Our starting design is a nanobody that sits against the bacterial ribosomal silencing factor RsfS, using all three CDR loops and some framework. Every complex here is modelled and every outcome predicted, with nothing measured.

The target: MSEMAISMKEKVELIKKVMEDKKAKNIIDINVGLKSSIADYFVICTGNTNKTIQAIADELTEKMELENLKILSISGYRDANWILIDFGDIIVHVFDEDTRDFYRIEELWS

The starting binder: EVQLVESGGGLVQPGGSLRLSCAASGVTFRTLIMGWFRQAPGKGREFVATHISRRGRGRTNYADSVKGRFTISRDNAGNSVYLQMNSLRAEDTAVYYCLFLITDSVTGDSPGYYWGQGTQVTVSS

Backbone model:
Amino acid sequence: MSEMAISMKEKVELIKKVMEDKKAKNIIDINVGLKSSIADYFVICTGNTNKTIQAIADELTEKMELENLKILSISGYRDANWILIDFGDIIVHVFDEDTRDFYRIEELWS
Amino acid sequence: EVQLVESGGGLVQPGGSLRLSCAASGVTFRTLIMGWFRQAPGKGREFVATHISRRGRGRTNYADSVKGRFTISRDNAGNSVYLQMNSLRAEDTAVYYCLFLITDSVTGDSPGYYWGQGTQVTVSS
Repeated sequence: MSEMAISMKEKVELIKKVMEDKKAKNIIDINVGLKSSIADYFVICTGNTNKTIQAIADELTEKMELENLKILSISGYRDANWILIDFGDIIVHVFDEDTRDFYRIEELWS
Repeated sequence: EVQLVESGGGLVQPGGSLRLSCAASGVTFRTLIMGWFRQAPGKGREFVATHISRRGRGRTNYADSVKGRFTISRDNAGNSVYLQMNSLRAEDTAVYYCLFLITDSVTGDSPGYYWGQGTQVTVSS
């Protein structure tokens, strides 16, 4: 089994692919290290229900572990109105619609 | 629950310096991101600087308009963030807000963004 790591940009695209496959909506990525030589990314999506949001997080955990992108922390899984997955250089946000509209974090960082 | 309080604002002449502080209170928490934003009258809130925590050393990012003049830093405990502002200009006049993204707390496991109340910085002759 190859342990060769894929690039950061490839990891972001894989995350977005998993989100698409799990029927997430409004999938975006944001380079929060803009104007920096070191890129850090947010990847943000919306799930329709708490169960869908949990399913997205579960699939991301499984698929990204296979690519050696291990979870440093996961927050909000139980309530699932906002699950935050810290993959290190990539931070994933899986929101319900109301919570995403309330925080509007993509507007702060875009 | 978590409350952020900014301090260190004031009136300063162009070319002067100020050091802003933002202290978090509440229970033990893990802060993933600390940042500074500012809002001038009649304008939207704009990004100034961030510190993103990593094992060992964090990463900092700055808006182009402040790069080289402003420095973000934090204390070792991670409960306070600072903004050293040098070579201040009239266009730096704004209310400055700190922002924490907190991923763990003793009272809950949900993530949260927390904003401070703001501190006024006025750069005027």

Numbering runs sequentially along each chain, without an antibody scheme. CDR3 covers the target's Trp82, Leu84 and Tyr103, CDR1 touches its Phe42 and Ile91, and CDR2 reaches its Asp40 and Asp89. Each mutant changes the binder, building on the best design so far.

We begin with valine in place of Pro111: a predicted setback. Proline rests on the target's Ser75, Trp82 and Leu84. The mutant cannot be placed reliably, so contacts offer no explanation, and proline stays.

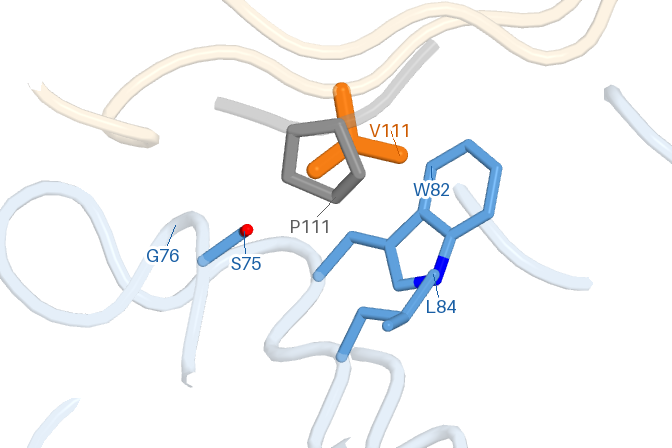
Valine in place of Pro111 near target Trp82 and Leu84, with the old side chain gray, the new orange and target residues blue. Only one of the repeated predictions is pictured each time, with dashes for its possible hydrogen bonds; the description keeps to bonds found in a majority of the models.

According to the model, leucine in place of Tyr113 increases binding, and we keep it. Leucine still touches the target's Trp82 and Tyr103, while giving up its Ile105 and a hydrogen bond to its Trp109. A compact hydrophobic side chain may fit these rings more comfortably.

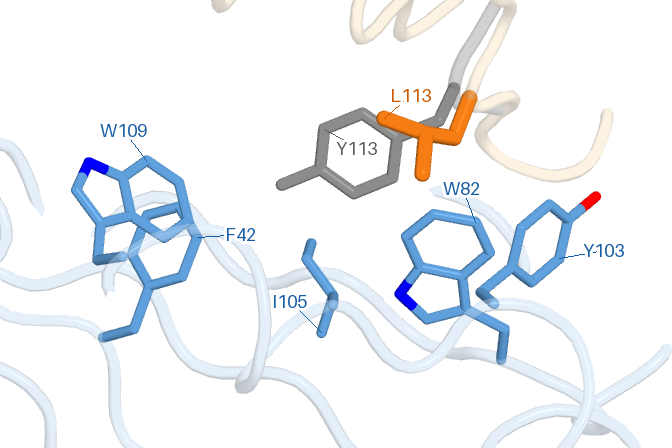
Leucine in place of Tyr113, near target Trp82 and Tyr103.

If the binder takes asparagine in place of Leu113, binding is expected to suffer badly. No dependable pose emerges. A polar amide is presumably a poor partner for the aromatic surface that leucine covers.

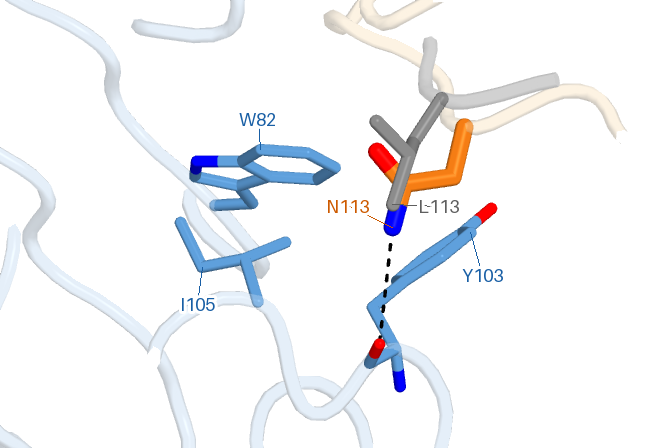
Asparagine in place of Leu113, near target Trp82 and Tyr103.

Valine in place of Pro111, now modelled alongside Leu113, seems to weaken binding. Valine touches the same target residues as proline, but binder Asp109 loses its backbone hydrogen bond to target Gly76. In this setting, proline may help shape the loop.

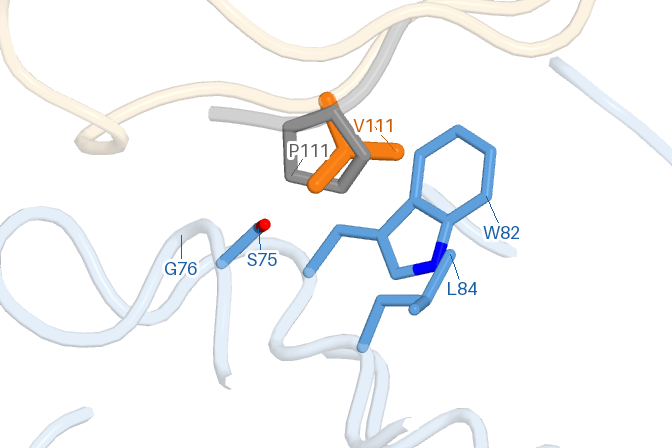
Valine in place of Pro111, near target Ser75, Gly76 and Trp82.

Next come glutamate in place of Ile33 and serine in place of Ile52: a predicted improvement, and both carry forward. The binder shifts. Where Ile33 lay against target Phe42, glutamate hydrogen-bonds to the target's Ser36 and the backbone of its Ser37 and Ile38. Binder Ser52 settles against that same loop, whereas isoleucine hardly reached the target. Backbone amides suit a carboxylate, though we cannot divide the credit between the changes.

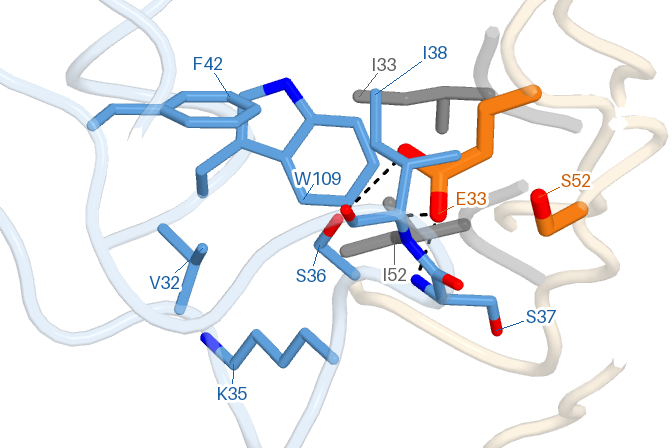
Glutamate in place of Ile33 and serine in place of Ile52, near target Ser36, Ser37 and Ile38.

In the model, isoleucine in place of Glu33, lysine in place of Arg57, phenylalanine in place of Arg59 and tryptophan in place of Leu113 sharply decrease binding. The pose moves, glutamate's hydrogen bonds vanish, and so do the arginines' salt bridges to target Asp89 and Asp40. Tryptophan's broader packing apparently cannot compensate.

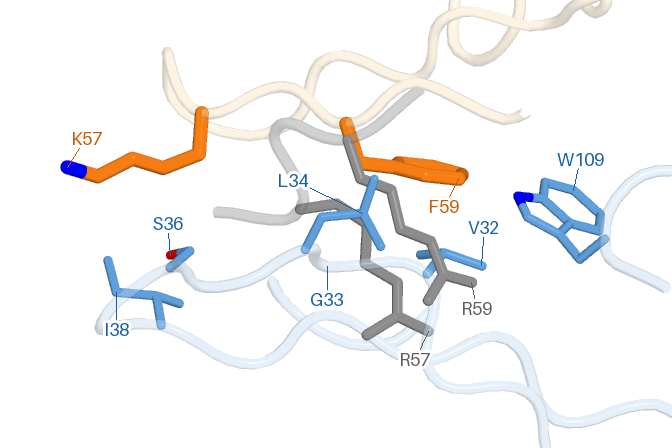
Phenylalanine in place of Arg59 and lysine in place of Arg57, near target Leu34 and Ile38, with the old binder laid onto the new pose.

With lysine in place of Arg57, phenylalanine in place of both Leu101 and Leu113, and tyrosine in place of Thr107, predicted binding stays about level. Both phenylalanines cover more hydrophobic surface, perhaps offsetting the lost salt bridge to target Asp89. We keep none of them.

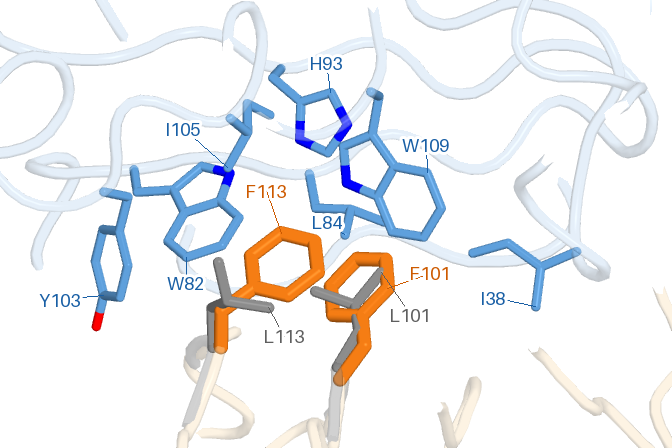
Phenylalanine in place of Leu113 and Leu101, near target Trp82, Leu84 and Tyr103.

The mutant with serine in place of Thr50, glycine in place of Arg57, arginine in place of Leu101 and methionine in place of Gly112 is modelled as a much weaker binder. Serine lacks threonine's hydrogen bonds to target Ser37, and the bridge to target Asp89 goes. Arginine abandons target Trp82 and brings charge to a hydrophobic patch, another plausible cost.

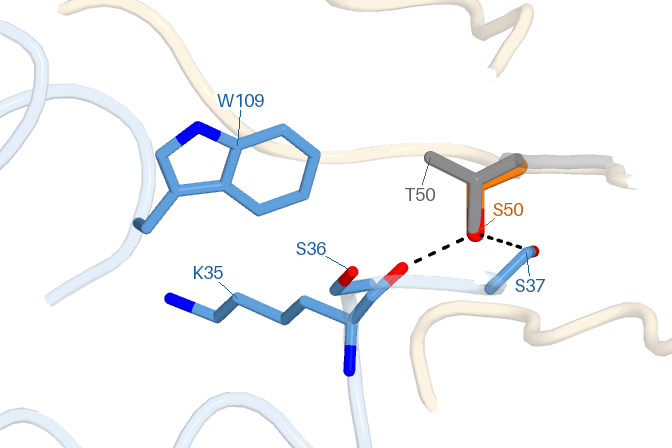
Serine in place of Thr50, near target Lys35 and Ser37.

Now histidine in place of Arg54: a roughly neutral change in the prediction, so arginine stays. Histidine only grazes target Asp86, with which arginine forms a salt bridge. New hydrogen bonds from other binder residues to target Ser37 may make up the difference.

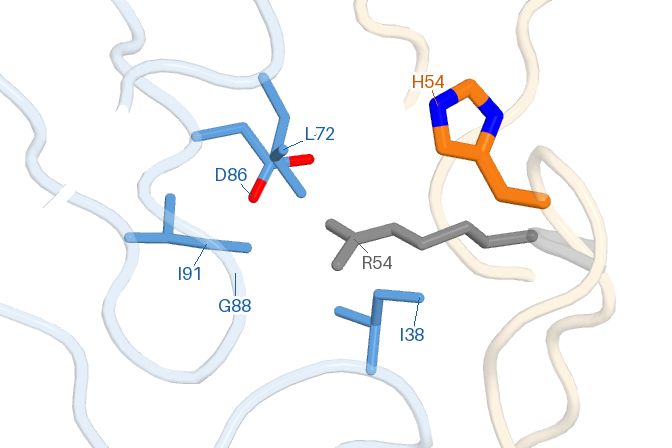
Histidine in place of Arg54, near target Ile38 and Asp86.

According to the model, asparagine in place of Thr50, glycine in place of Arg54, tryptophan in place of Asp109 and aspartate in place of Gly112 greatly reduce binding. Aspartate gains a hydrogen bond to target Tyr103, but glycine loses arginine's contacts. Hydrogen bonds to target Ser37 also disappear, suggesting a looser hold on that loop.

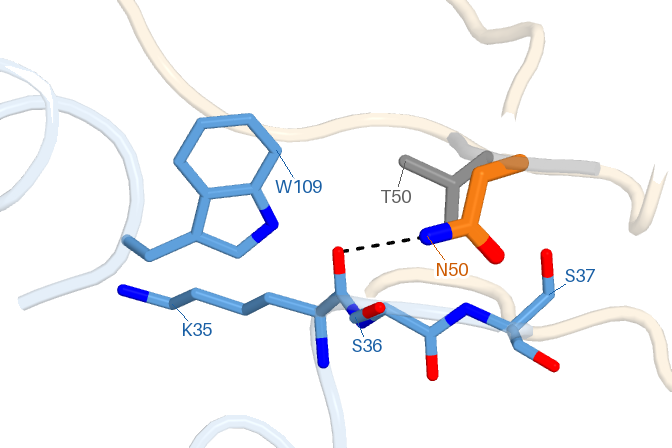
Asparagine in place of Thr50, near target Lys35, Ser36 and Ser37.

If we put tryptophan in place of Leu32, tyrosine in place of Arg54, leucine in place of Asp109 and methionine in place of Pro111, binding is expected to be roughly preserved. Methionine keeps proline's partners, and new packing on target Asp86 and Arg78 may balance arginine's lost salt bridge. The best design so far stands.

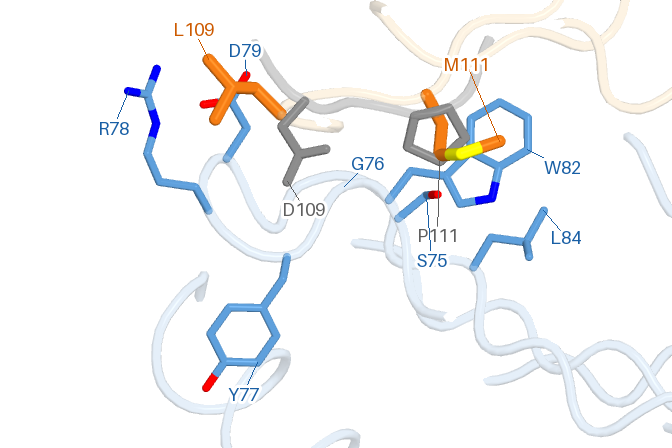
Methionine in place of Pro111 and leucine in place of Asp109, near target Arg78, Asp79 and Trp82.

Modelled with glutamine in place of Glu33, leucine in place of both Arg57 and Pro111, and methionine in place of Leu113, the binder seems weaker. Glutamine keeps the hydrogen bond to target Ser36 but loses those to the loop's backbone. Charge may matter there, although the bridge to target Asp89 is lost too.

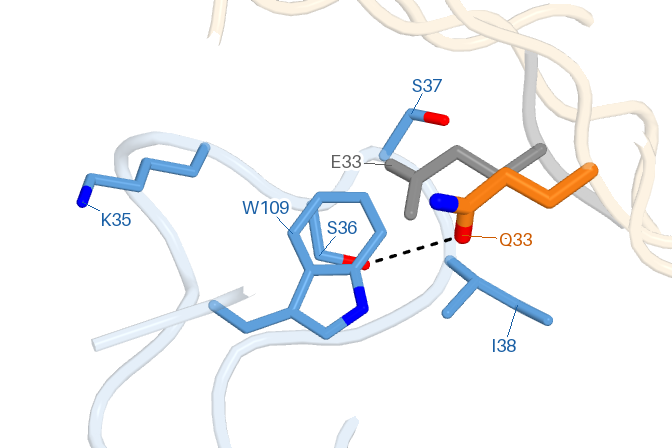
Glutamine in place of Glu33, near target Ser36 and Ile38.

Take asparagine in place of Glu33 with lysine in place of Arg57: a large predicted setback. Asparagine merely touches target Ile38, and lysine drops the bridge to target Asp89. That lysine also appears in a neutral mutant, so suspicion falls on the shorter, uncharged asparagine.

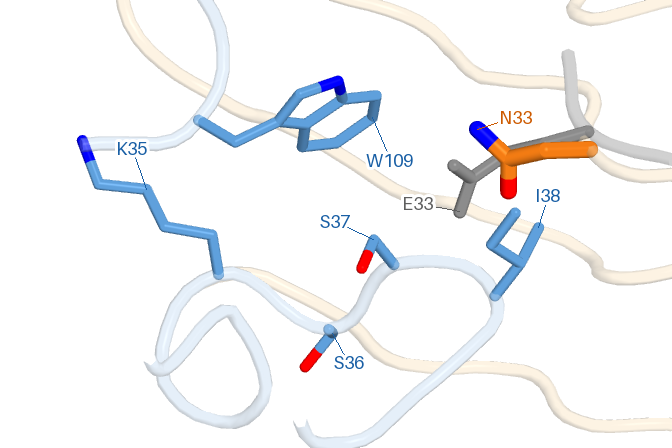
Asparagine in place of Glu33, near target Ser37 and Ile38.

The model finds that asparagine in place of Glu33 with alanine in place of Gly112 cuts binding severely. The binder shifts, and asparagine touches only target Trp109. Alanine, like glycine, makes little contact, again pointing toward glutamate's missing hydrogen bonds.

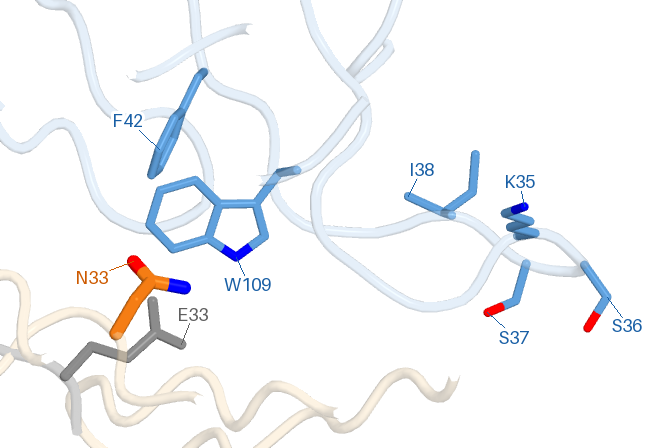
Asparagine in place of Glu33, near target Ser36 and Trp109.

Given arginine in place of Glu33, valine in place of Leu101, methionine in place of Ser110 and isoleucine in place of Leu113, binding is expected to be greatly impaired. The pose is too uncertain to read, though reversing the charge that faces the target's backbone amides is a plausible cause.

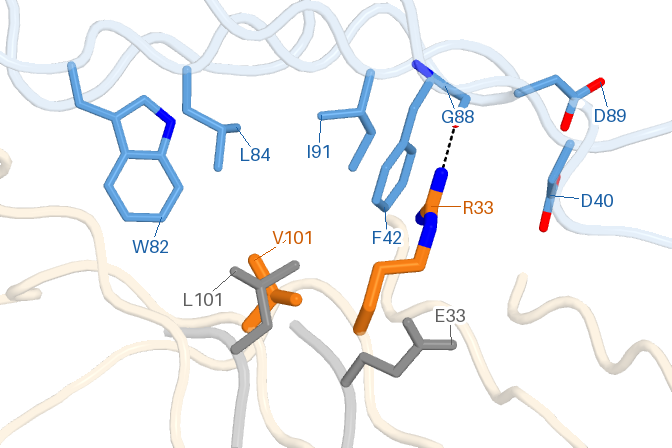
Arginine in place of Glu33 and valine in place of Leu101, with target Asp40, Phe42 and Trp82.

The mutant with phenylalanine in place of Ser52 and glycine in place of Leu99 is modelled as far weaker. Phenylalanine keeps serine's partners, target Ser37 and Ile38, and Leu99 had little contact to lose. Binder Leu32 and Thr50 lose packing, perhaps through crowding or a loosened CDR3 base.

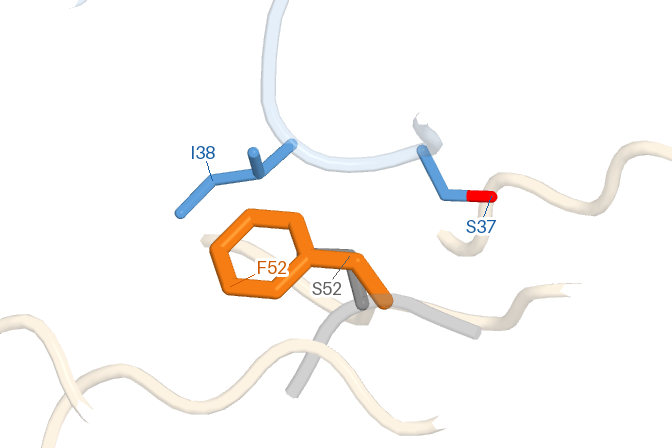
Phenylalanine in place of Ser52, near target Ser37 and Ile38.

Consider lysine in place of Arg54 with valine in place of Pro111: a predicted improvement, and we keep both. Lysine retains the salt bridge to target Asp86 and adds a hydrogen bond to the backbone of target Ile38. Valine packs as proline does, while CDR3 makes new backbone bonds to target Gly76 and Asp79. Valine alone fared worse earlier, so either lysine outweighs it or the altered setting suits it.

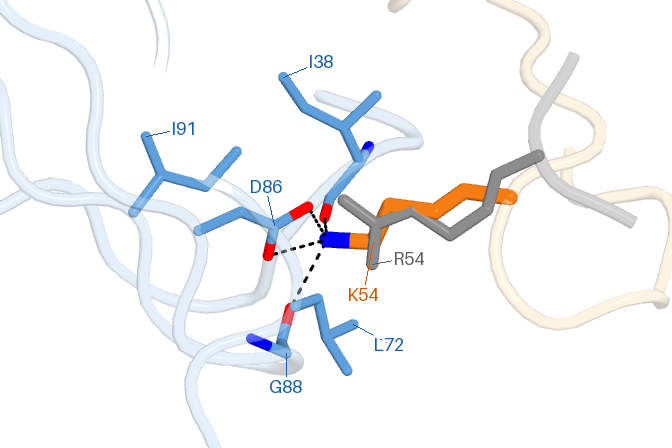
Lysine in place of Arg54, near target Ile38, Asp86 and Gly88.

According to the model, asparagine in place of Thr28, aspartate in place of Ser53, threonine in place of Gly58 and glutamate in place of Asp104 increase binding, and all are kept. None holds a lasting target contact before or after. The effect may be indirect, since binder Arg55 now engages target Leu72 and binder Glu33 regains the backbone of target Ile38.

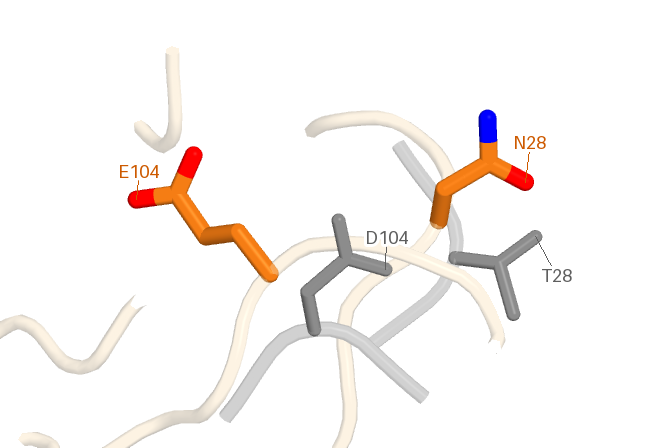
Asparagine in place of Thr28 and glutamate in place of Asp104, with no target residue close enough to draw.

That mutant is the best overall, with a confidently modelled interface and far better predicted binding than the start.

Its sequence: EVQLVESGGGLVQPGGSLRLSCAASGVNFRTLEMGWFRQAPGKGREFVATHSDKRGRTRTNYADSVKGRFTISRDNAGNSVYLQMNSLRAEDTAVYYCLFLITESVTGDSVGLYWGQGTQVTVSS

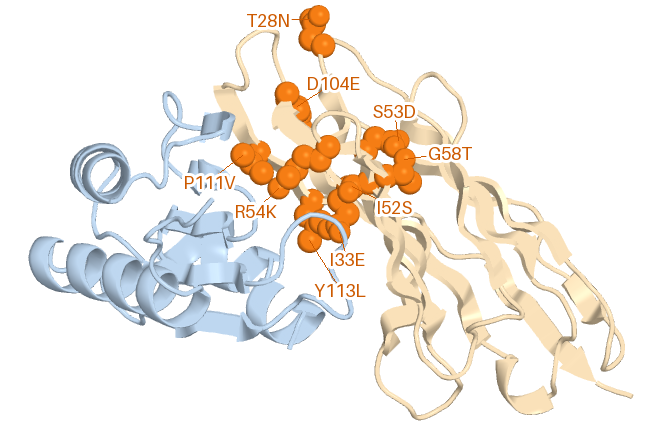
The whole final complex, target pale blue and binder pale orange, with side chains that differ from the start as orange spheres.

So what does RsfS want? The predictions favor hydrogen bonds along its loop from Lys35 to Ile38, supplied by the binder's glutamate at 33 and small hydroxyl-bearing residues at 50 and 52. They favor positive binder side chains at 54 and 59, facing target Asp86 and Asp40, although 54 tolerates alternatives. Over the target's Trp82, Leu84 and Tyr103, they favor moderately sized hydrophobic residues at binder positions 101, 111 and 113, with the choice at 111 depending on accompanying changes. They argue against a small polar residue at 113 and, less cleanly because the changes come in groups, against replacing the binder's Glu33 or Thr50, or pairing bulk at 52 with glycine at 99.